# Reshaping a nanobody interface on a bacterial cupin

The starting design is a nanobody (VHH) modelled against a bacterial cupin domain-containing protein. Every structure and binding outcome here comes from computation, not experiment.

Target: MKAAGVSLVTQTLTLESVPFPIPGATPDGVMATLVNVDGDRGIVTTIIHIAPGARIPAHYHDDGAEAHYVIEGDFINGGQTLGPGAFVTHPKGVVHGPHESKTGCKILTLQTAYVDPANPDFHIAE

Starting design: QVQLVESGGGLVQAGGSLRLSCAASGSIDNIFVMGWYRQAPGKERELVAAITIFGGTSYADSVKGRFTISRDNAKNTVYLQMNSLKPEDTAVYYCNFNSVDFGPTGSRSYSYWGKGTPVTVSS

Computed backbone of the complex, before any changes:
């Protein structure tokens, strides 16, 4: 439940991560923690954990933009290795990824234009 | 206390189909992953299928191509369509919802489990 008219405070280190399937990704390779949902504006914020050796395929979004901030580990984005503090943004329609990690990584992910789960906005481009 | 209630299990012959449903007895906010697990006698519980807030899905290798997970957009209800059933699919099937309750002083993760629905696939 999101309280109307007040700021929300979340200690993400105490939230549970759960298996989080992404189409075409390595089975059991991705976990997520939900950090925020603003359904009216279509904004969803997660912390994504990519297991060592796991891969999310290259993809694009029709409507949404996506941003990543590397919290820890090695985030390999389109073959480029990024460490903690790196920030990556992807406008709508731009192919990005594949996303990988050798040692495992933890990335903050912001998505805009959250869509109906019956009509996912995730299009594999491989 | 909110509870998850499974339905649709039972006895079916090999090659047959079943459709499992799972719904919450009350309101649950911010469900970001729904899933189906199963546990056969003497085995550990295993993930069968999961679906996310974004509509992404995954399946265990043993059921891929035969089972389909889906959810009702208007309700907190998840389904598992099980086709081409095999004797090795015999198990108790459990649904699982994972949610976060956001608050002004902090947030908390919740994991809800159903009591399970038995599925028996005969030769």
């Amino acid at each position: 439940m999101k309280a109307a008219g007040v700021s929300l405070v979340t200690q993400t280190l105490t939230l549970e991560s759960v298996p989080f399937p992404i189409p075409g990704a390595t089975p059991d390779g991705v976990m997520a923690t939900l950090v925020n949902v603003d359904g009216d504006r279509g904004i969803v914020t997660t912390i994504i954990h990519i297991a060592p050796g796991a891969r999310i395929p290259a993809h694009y979004h029709d409507d949404g933009a996506e941003a990543h901030y590397v919290i820890e580990g090695d985030f390999i984005n389109g073959g480029q290795t990024l460490g903690p503090g790196a920030f990556v943004t992807h406008p709508k329609g731009v192919v990005h990824g594949p996303h990988e990690s050798k040692t495992g990584c933890k990335i903050l992910t912001l998505q805009t234009a959250y869509v109906d789960p019956a009509n996912p906005d995730f299009h594999i481009a491989e | 206390q909110v509870q998850l209630v499974e339905s649709g299990g039972g006895l079916v012959q090999a090659g047959g189909s079943l459709r499992l449903s799972c719904a919450a007895s009350g309101s649950i906010d911010n469900i970001f992953v729904m899933g189906w697990y199963r546990q056969a006698p003497g085995k550990e519980r295993e993930l069968v299928a999961a679906i996310t807030i974004f509509g992404g899905t995954s399946y265990a290798d043993s059921v891929k191509g035969r089972f389909t997970i889906s959810r009702d957009n208007a309700k907190n209800t998840v389904y598992l369509q099980m086709n081409s059933l095999k004797p090795e699919d015999t198990a108790v099937y459990y649904c699982n919802f994972n949610s976060v309750d956001f608050g002004p002083t902090g947030s908390r993760s919740y994991s809800y489990w159903g009591k399970g629905t038995p599925v028996t696939v005969s030769s």

Numbering runs sequentially along each chain, without an antibody scheme. Residues belong to the nanobody unless marked as the target's.

All three binding loops take part. In CDR1, F32 and V33 rest on target V18 and F20, with F32 also reaching target T33 and L34. CDR2 covers target F20, P21, V44, Q111 and Y114. CDR3 lays F102 across target L8 and the L34–N36 strand, and hydrogen-bonds to target V9, T10 and E16. Each design is built from, and compared with, the best so far, called the working design.

## CDR1 and the CDR3 contact with target T10

D29G leaves predicted binding about the same. Neither the aspartate nor the glycine keeps a steady contact with the target, so removing this CDR1 charge seems to matter little. D29 stays.

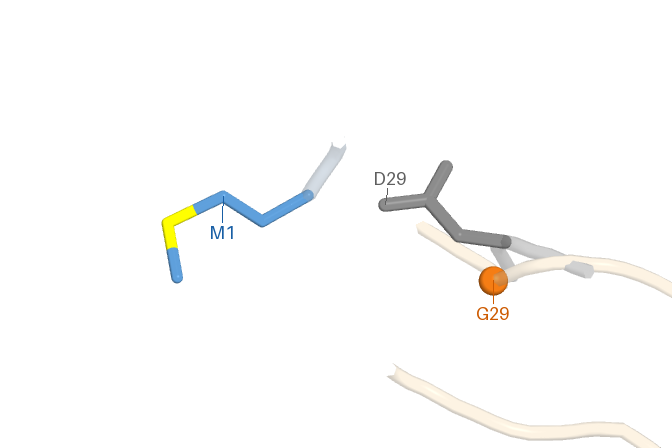
D29G near target M1, with the old side chain in gray, the new one in orange and target residues in blue. Only one of the repeated predictions is pictured each time, with dashes for its possible hydrogen bonds; the text counts only contacts that most of the models share.

With S107Y, computed binding goes down sharply. The small CDR3 serine packs against target T10 and hydrogen-bonds to it, whereas the tyrosine design finds no reliable placement. Tyrosine also has a hydroxyl, but at the end of a ring that probably cannot fit the same space.

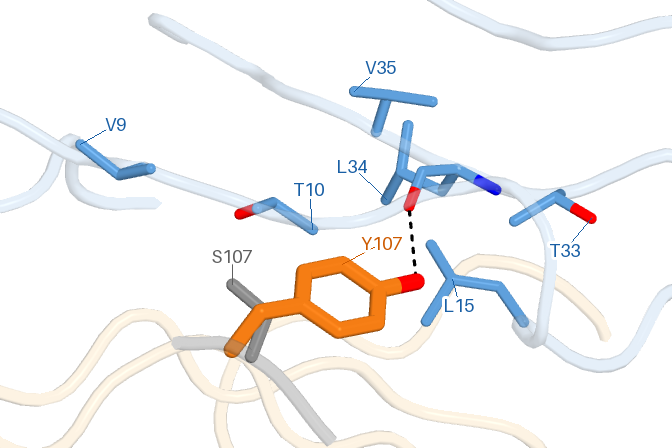
S107Y with target V9, T10, L15 and L34.

S107W is predicted to impair binding severely. Again the serine's bond to target T10 gives way to an uncertain docking. The two aromatic replacements suggest that this position needs a small side chain, and S107 is retained.

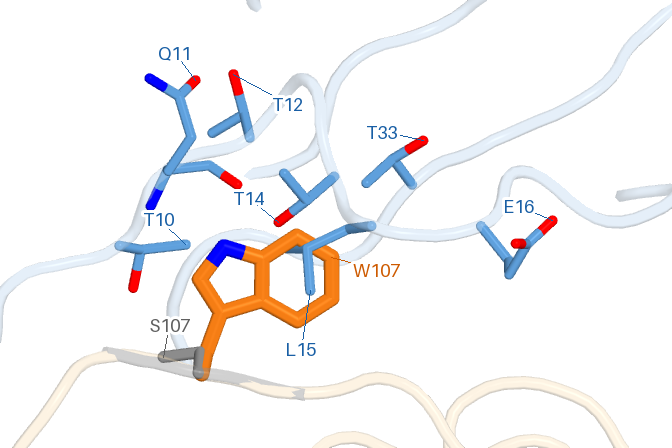
S107W laid onto the earlier design's pose, with target T10, T12, L15 and E16.

D29S makes no appreciable difference to computed binding. Serine, like aspartate and glycine, forms no lasting target contact here, and the working design is unchanged.

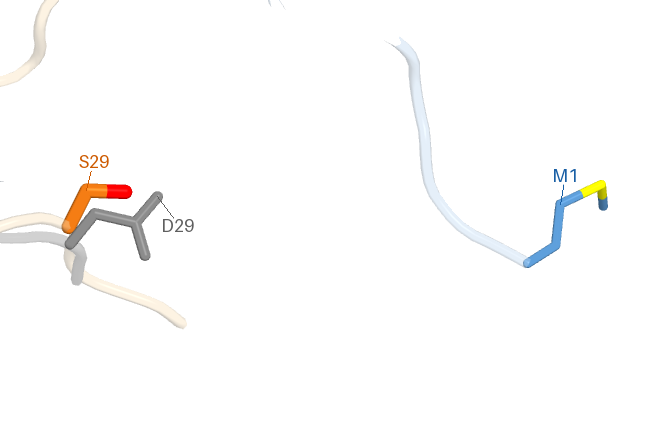
D29S near target M1.

Under V33L, the modelled interface deteriorates badly. Valine sits against target V18 and F20, but with leucine the complex cannot be placed with confidence. Both are hydrophobic, so shape is the likelier cause: leucine extends farther and may crowd a snug contact. V33 stays.

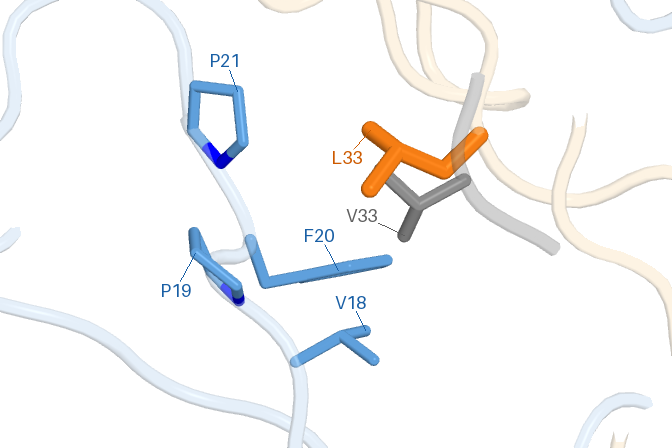
V33L with target V18, P19, F20 and P21.

## The CDR3 tip and the target's N-terminal segment

G103S is predicted to improve binding. Glycine forms a backbone-to-backbone hydrogen bond with target V9, while serine only grazes target L8 and V9, so the contacts do not explain the gain. Serine allows fewer backbone conformations and might steady the loop. G103S enters the working design.

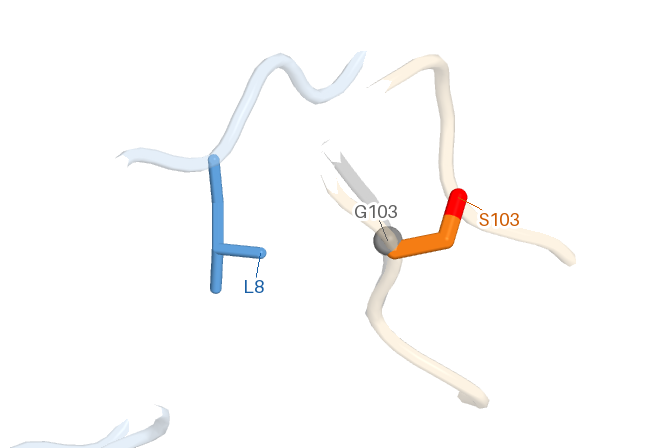
G103S beside target L8.

With P104A, predicted binding is weaker. Proline packs against target V6, whereas alanine merely brushes target V6 through V9. The proline ring probably supplies both a nonpolar surface and a constraint on the turn, and it is kept.

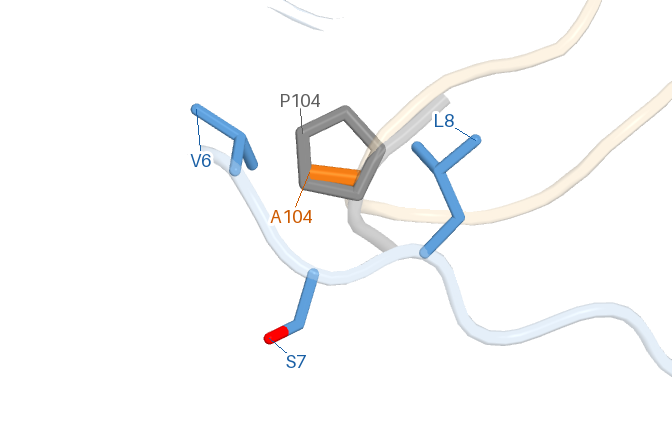
P104A with target V6, S7 and L8.

## CDR2 and its neighbors around target F20 and P21

T52R+I53V sends computed binding far down. In the working design, T52 lies on target F20 and P21, while I53 contacts target M1, F20 and Y114 and makes a backbone hydrogen bond to the last of these. The edited design has no dependable binding mode. A long, charged arginine may suit this nonpolar patch poorly, and valine offers less packing surface, but their effects cannot be separated. Neither is kept.

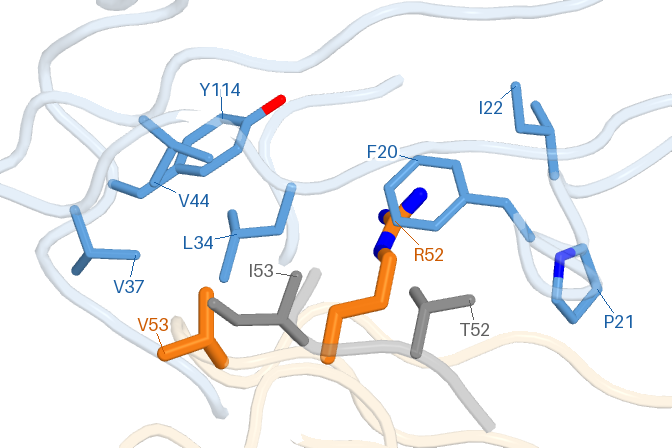
T52R+I53V with target F20, P21, V44 and Y114.

F54Y+G106W is predicted to impair binding. F54 packs against target F20, V44, Q111 and Y114. Tyrosine keeps target F20 and hydrogen-bonds to target Q111, but trades the other contacts for target P23 and V115. In CDR3, tryptophan packs on target V9, which glycine scarcely reaches.

The whole nanobody shifts, with F32 leaving target V18 and T33 for target V44. The new contacts apparently do not compensate for this rearrangement, and the pair is dropped.

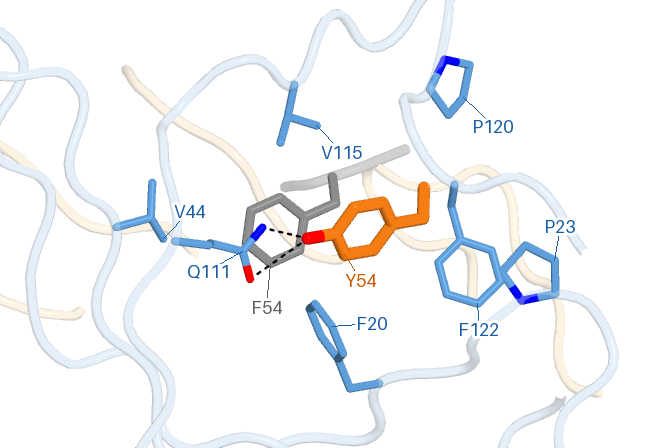
F54Y with target F20, P23, V44, Q111 and V115.

With I53L+T57P, the modelled interface improves. Leucine preserves the contacts with target M1 and Y114, including the backbone hydrogen bond, though it loses target F20. Position 57 remains peripheral, skimming target P23 instead of P21.

Elsewhere, S58 gains a hydrogen bond to the backbone of target P21, framework L47 packs on that same proline, and F102 reaches target V37, while F54 loses target Y114. Either edit could be responsible for settling the loop differently. Both join the working design.

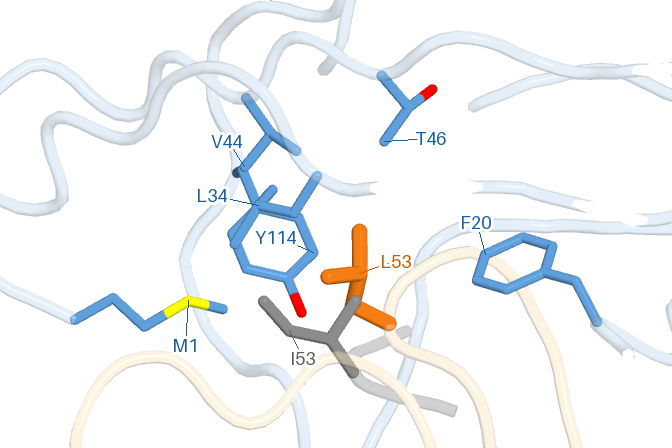
I53L with target M1, F20, V44 and Y114.

T52Y+R108V makes predicted binding much weaker. Tyrosine extends the threonine's contacts from target F20 and P21 to target I22 and P23, while position 108 only grazes target L15 before and after. In CDR3, F102 loses target V37 and P104 loses the contact it now has with target L8. The larger ring may gain local packing by unseating the far side of the interface, although the valine could also contribute. The pair is set aside.

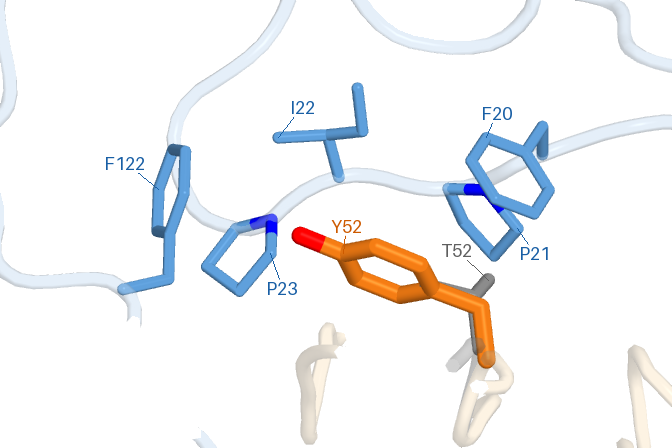
T52Y with target F20, P21, I22 and P23.

T52F+L53K causes a large fall in computed binding. T52's packing on target F20 and P21 and L53's hold on target M1 and Y114 give way to a complex with no trustworthy arrangement. Added bulk at 52 and a charge among nonpolar neighbors at 53 are both plausible causes. Neither edit is carried forward.

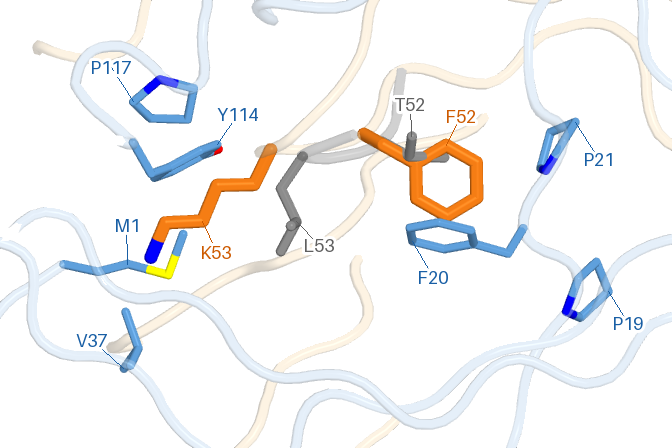
T52F+L53K laid onto the earlier design's pose, with target M1, F20, P21 and Y114.

## CDR1 and the surface around target V18 and L34

With N30W+F32W, the modelled interface deteriorates greatly. W30 packs against target M1 and V37, which asparagine only brushes, and W32 adds target A32 to the phenylalanine's contacts. However, T52 loses target P21, L53 loses its packing on target Y114, and P104 loses target L8. The two bulky rings may prevent the other loops from seating properly, so the working design stands.

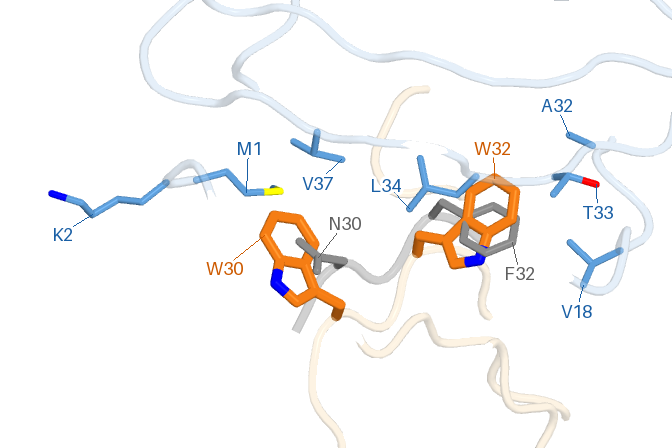
N30W+F32W with target M1, V18, A32, L34 and V37.

F32L+V33R is predicted to impair binding heavily. Leucine keeps target V18, F20 and L34, exchanging target T33 for A32. Arginine abandons valine's contact with target F20 to pack on target P19 and hydrogen-bond to its backbone. P104 again loses target L8. Together with V33L, this suggests that 33 favors a compact side chain, though losing the aromatic ring at 32 may also matter. Both edits are discarded.

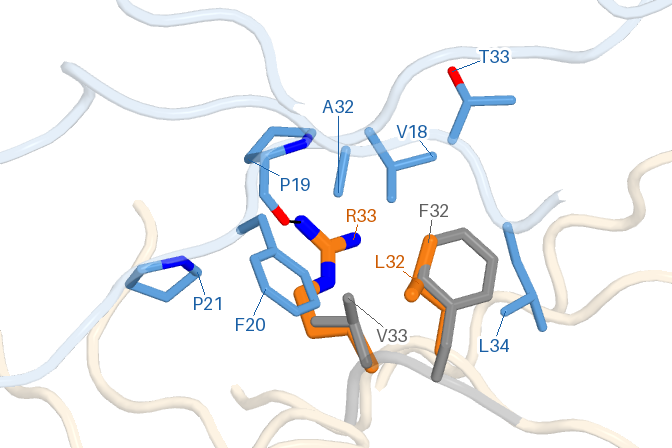
F32L+V33R with target V18, P19, F20 and L34.

Computed binding goes down steeply with L53I+N98M. Restoring isoleucine swaps target M1 for F20 and preserves the backbone bond to target Y114. In CDR3, methionine packs on target V18 just as asparagine does, while F102 loses target V37. These modest contact changes do not account for so large a drop, and neither edit can be singled out. L53 and N98 stay.

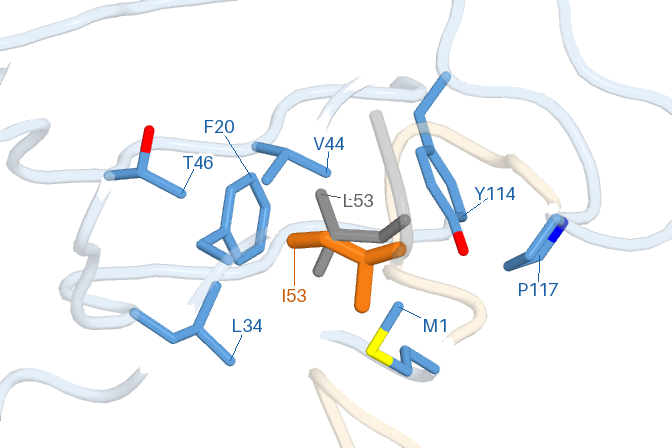
L53I with target M1, F20, V44 and Y114.

## The target's P21 loop and the CDR3 flanks

With T52N, predicted binding is stronger. Asparagine retains threonine's packing on target F20 and P21 and adds a hydrogen bond to the backbone of target P21. Proline has no backbone NH, but its carbonyl can accept a bond from the asparagine amide.

Nearby, V33 gains target P21, L53 gains target F20 and F54 regains target Y114, while L47 loses target P21 and F54 loses target F20 and T46. A short hydrogen-bond donor seems to suit a site where arginine, tyrosine and phenylalanine all appeared in much poorer designs. T52N joins the working design.

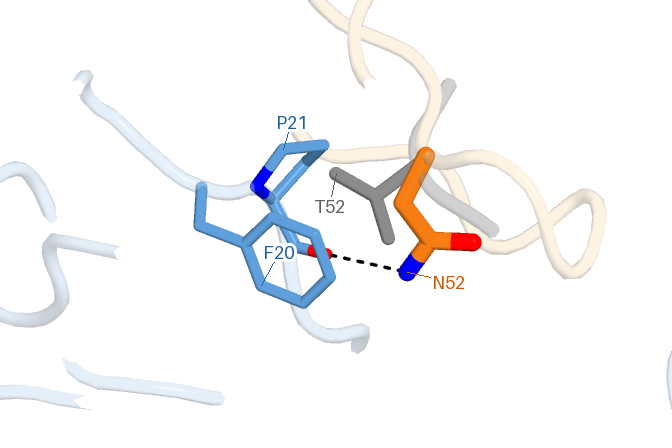
T52N with target F20 and P21.

S99A+R108K leaves the modelled interface about as good as before. Position 99 has no persistent target contact as serine or alanine, and lysine at 108 keeps both arginine's charge and its glancing contact with target L15. The edits are not adopted.

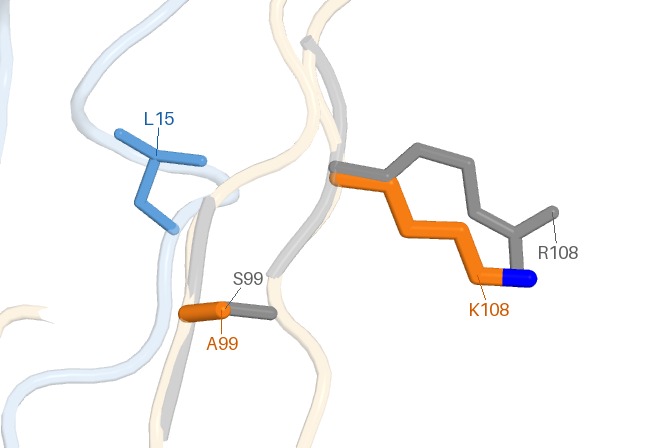
S99A+R108K near target L15.

G55N makes computed binding go down. Glycine lightly touches target P117 and P120, whereas asparagine packs against target I22, P23 and F122. L47 and F54 recover the contacts they lost with T52N, but V33 loses target V18 and P21, and N52 loses its packing on target P21. Making room for a side chain at 55 may disturb these central contacts, so glycine stays.

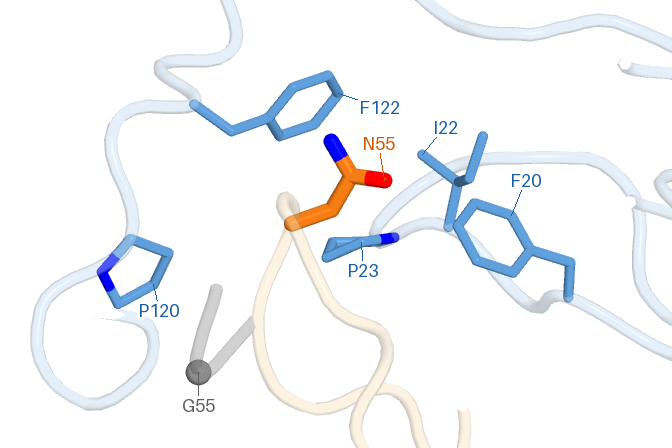
G55N with target I22, P23, P120 and F122, the old binder laid onto the new pose.

## What this target wants from a binder

The best design overall carries T52N+I53L+T57P+G103S. Its predicted binding is much stronger than that of the starting design, and its interface is modelled with confidence.

Final design: QVQLVESGGGLVQAGGSLRLSCAASGSIDNIFVMGWYRQAPGKERELVAAINLFGGPSYADSVKGRFTISRDNAKNTVYLQMNSLKPEDTAVYYCNFNSVDFSPTGSRSYSYWGKGTPVTVSS

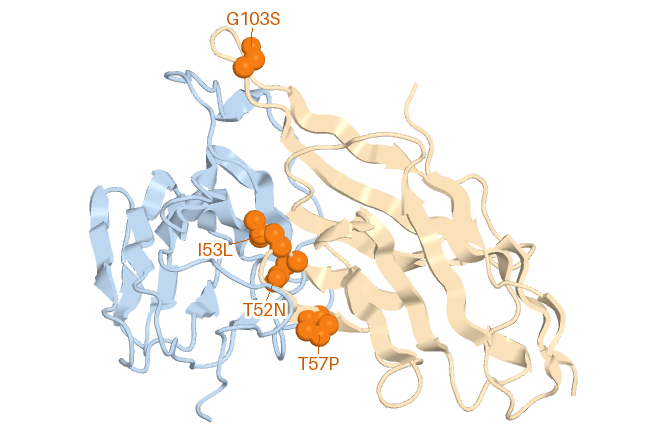
The final complex, with the target in pale blue, the binder in pale orange and side chains that differ from the start as orange spheres.

The predictions favor close, largely hydrophobic coverage of target V18, F20, P21 and L34, with aromatic F32 and compact V33 at its center. In CDR2 they favor a short donor at 52 for the backbone of target P21, a nonpolar leucine at 53 whose backbone bonds to target Y114, F54 against target V44, Q111 and Y114, and glycine at 55. P57 is favored as part of a pair with L53.

In CDR3, the preferred design keeps F102 across target L8 and L34–N36, followed by serine at 103 and proline at 104. Small, polar S107 and S109 supply hydrogen bonds to target T10 and E16. Positions 29 and 99 make no steady contact and appear tolerant of the small residues tried.

The predictions disfavor aromatic rings at 107 and longer side chains at 33. Paired edits also warn against bulk at 52, charge at 53 and tryptophans at 30 and 32. Extra contacts at an edited position often accompany losses elsewhere, so the modelled interface is best served by edits that leave all three loops seated.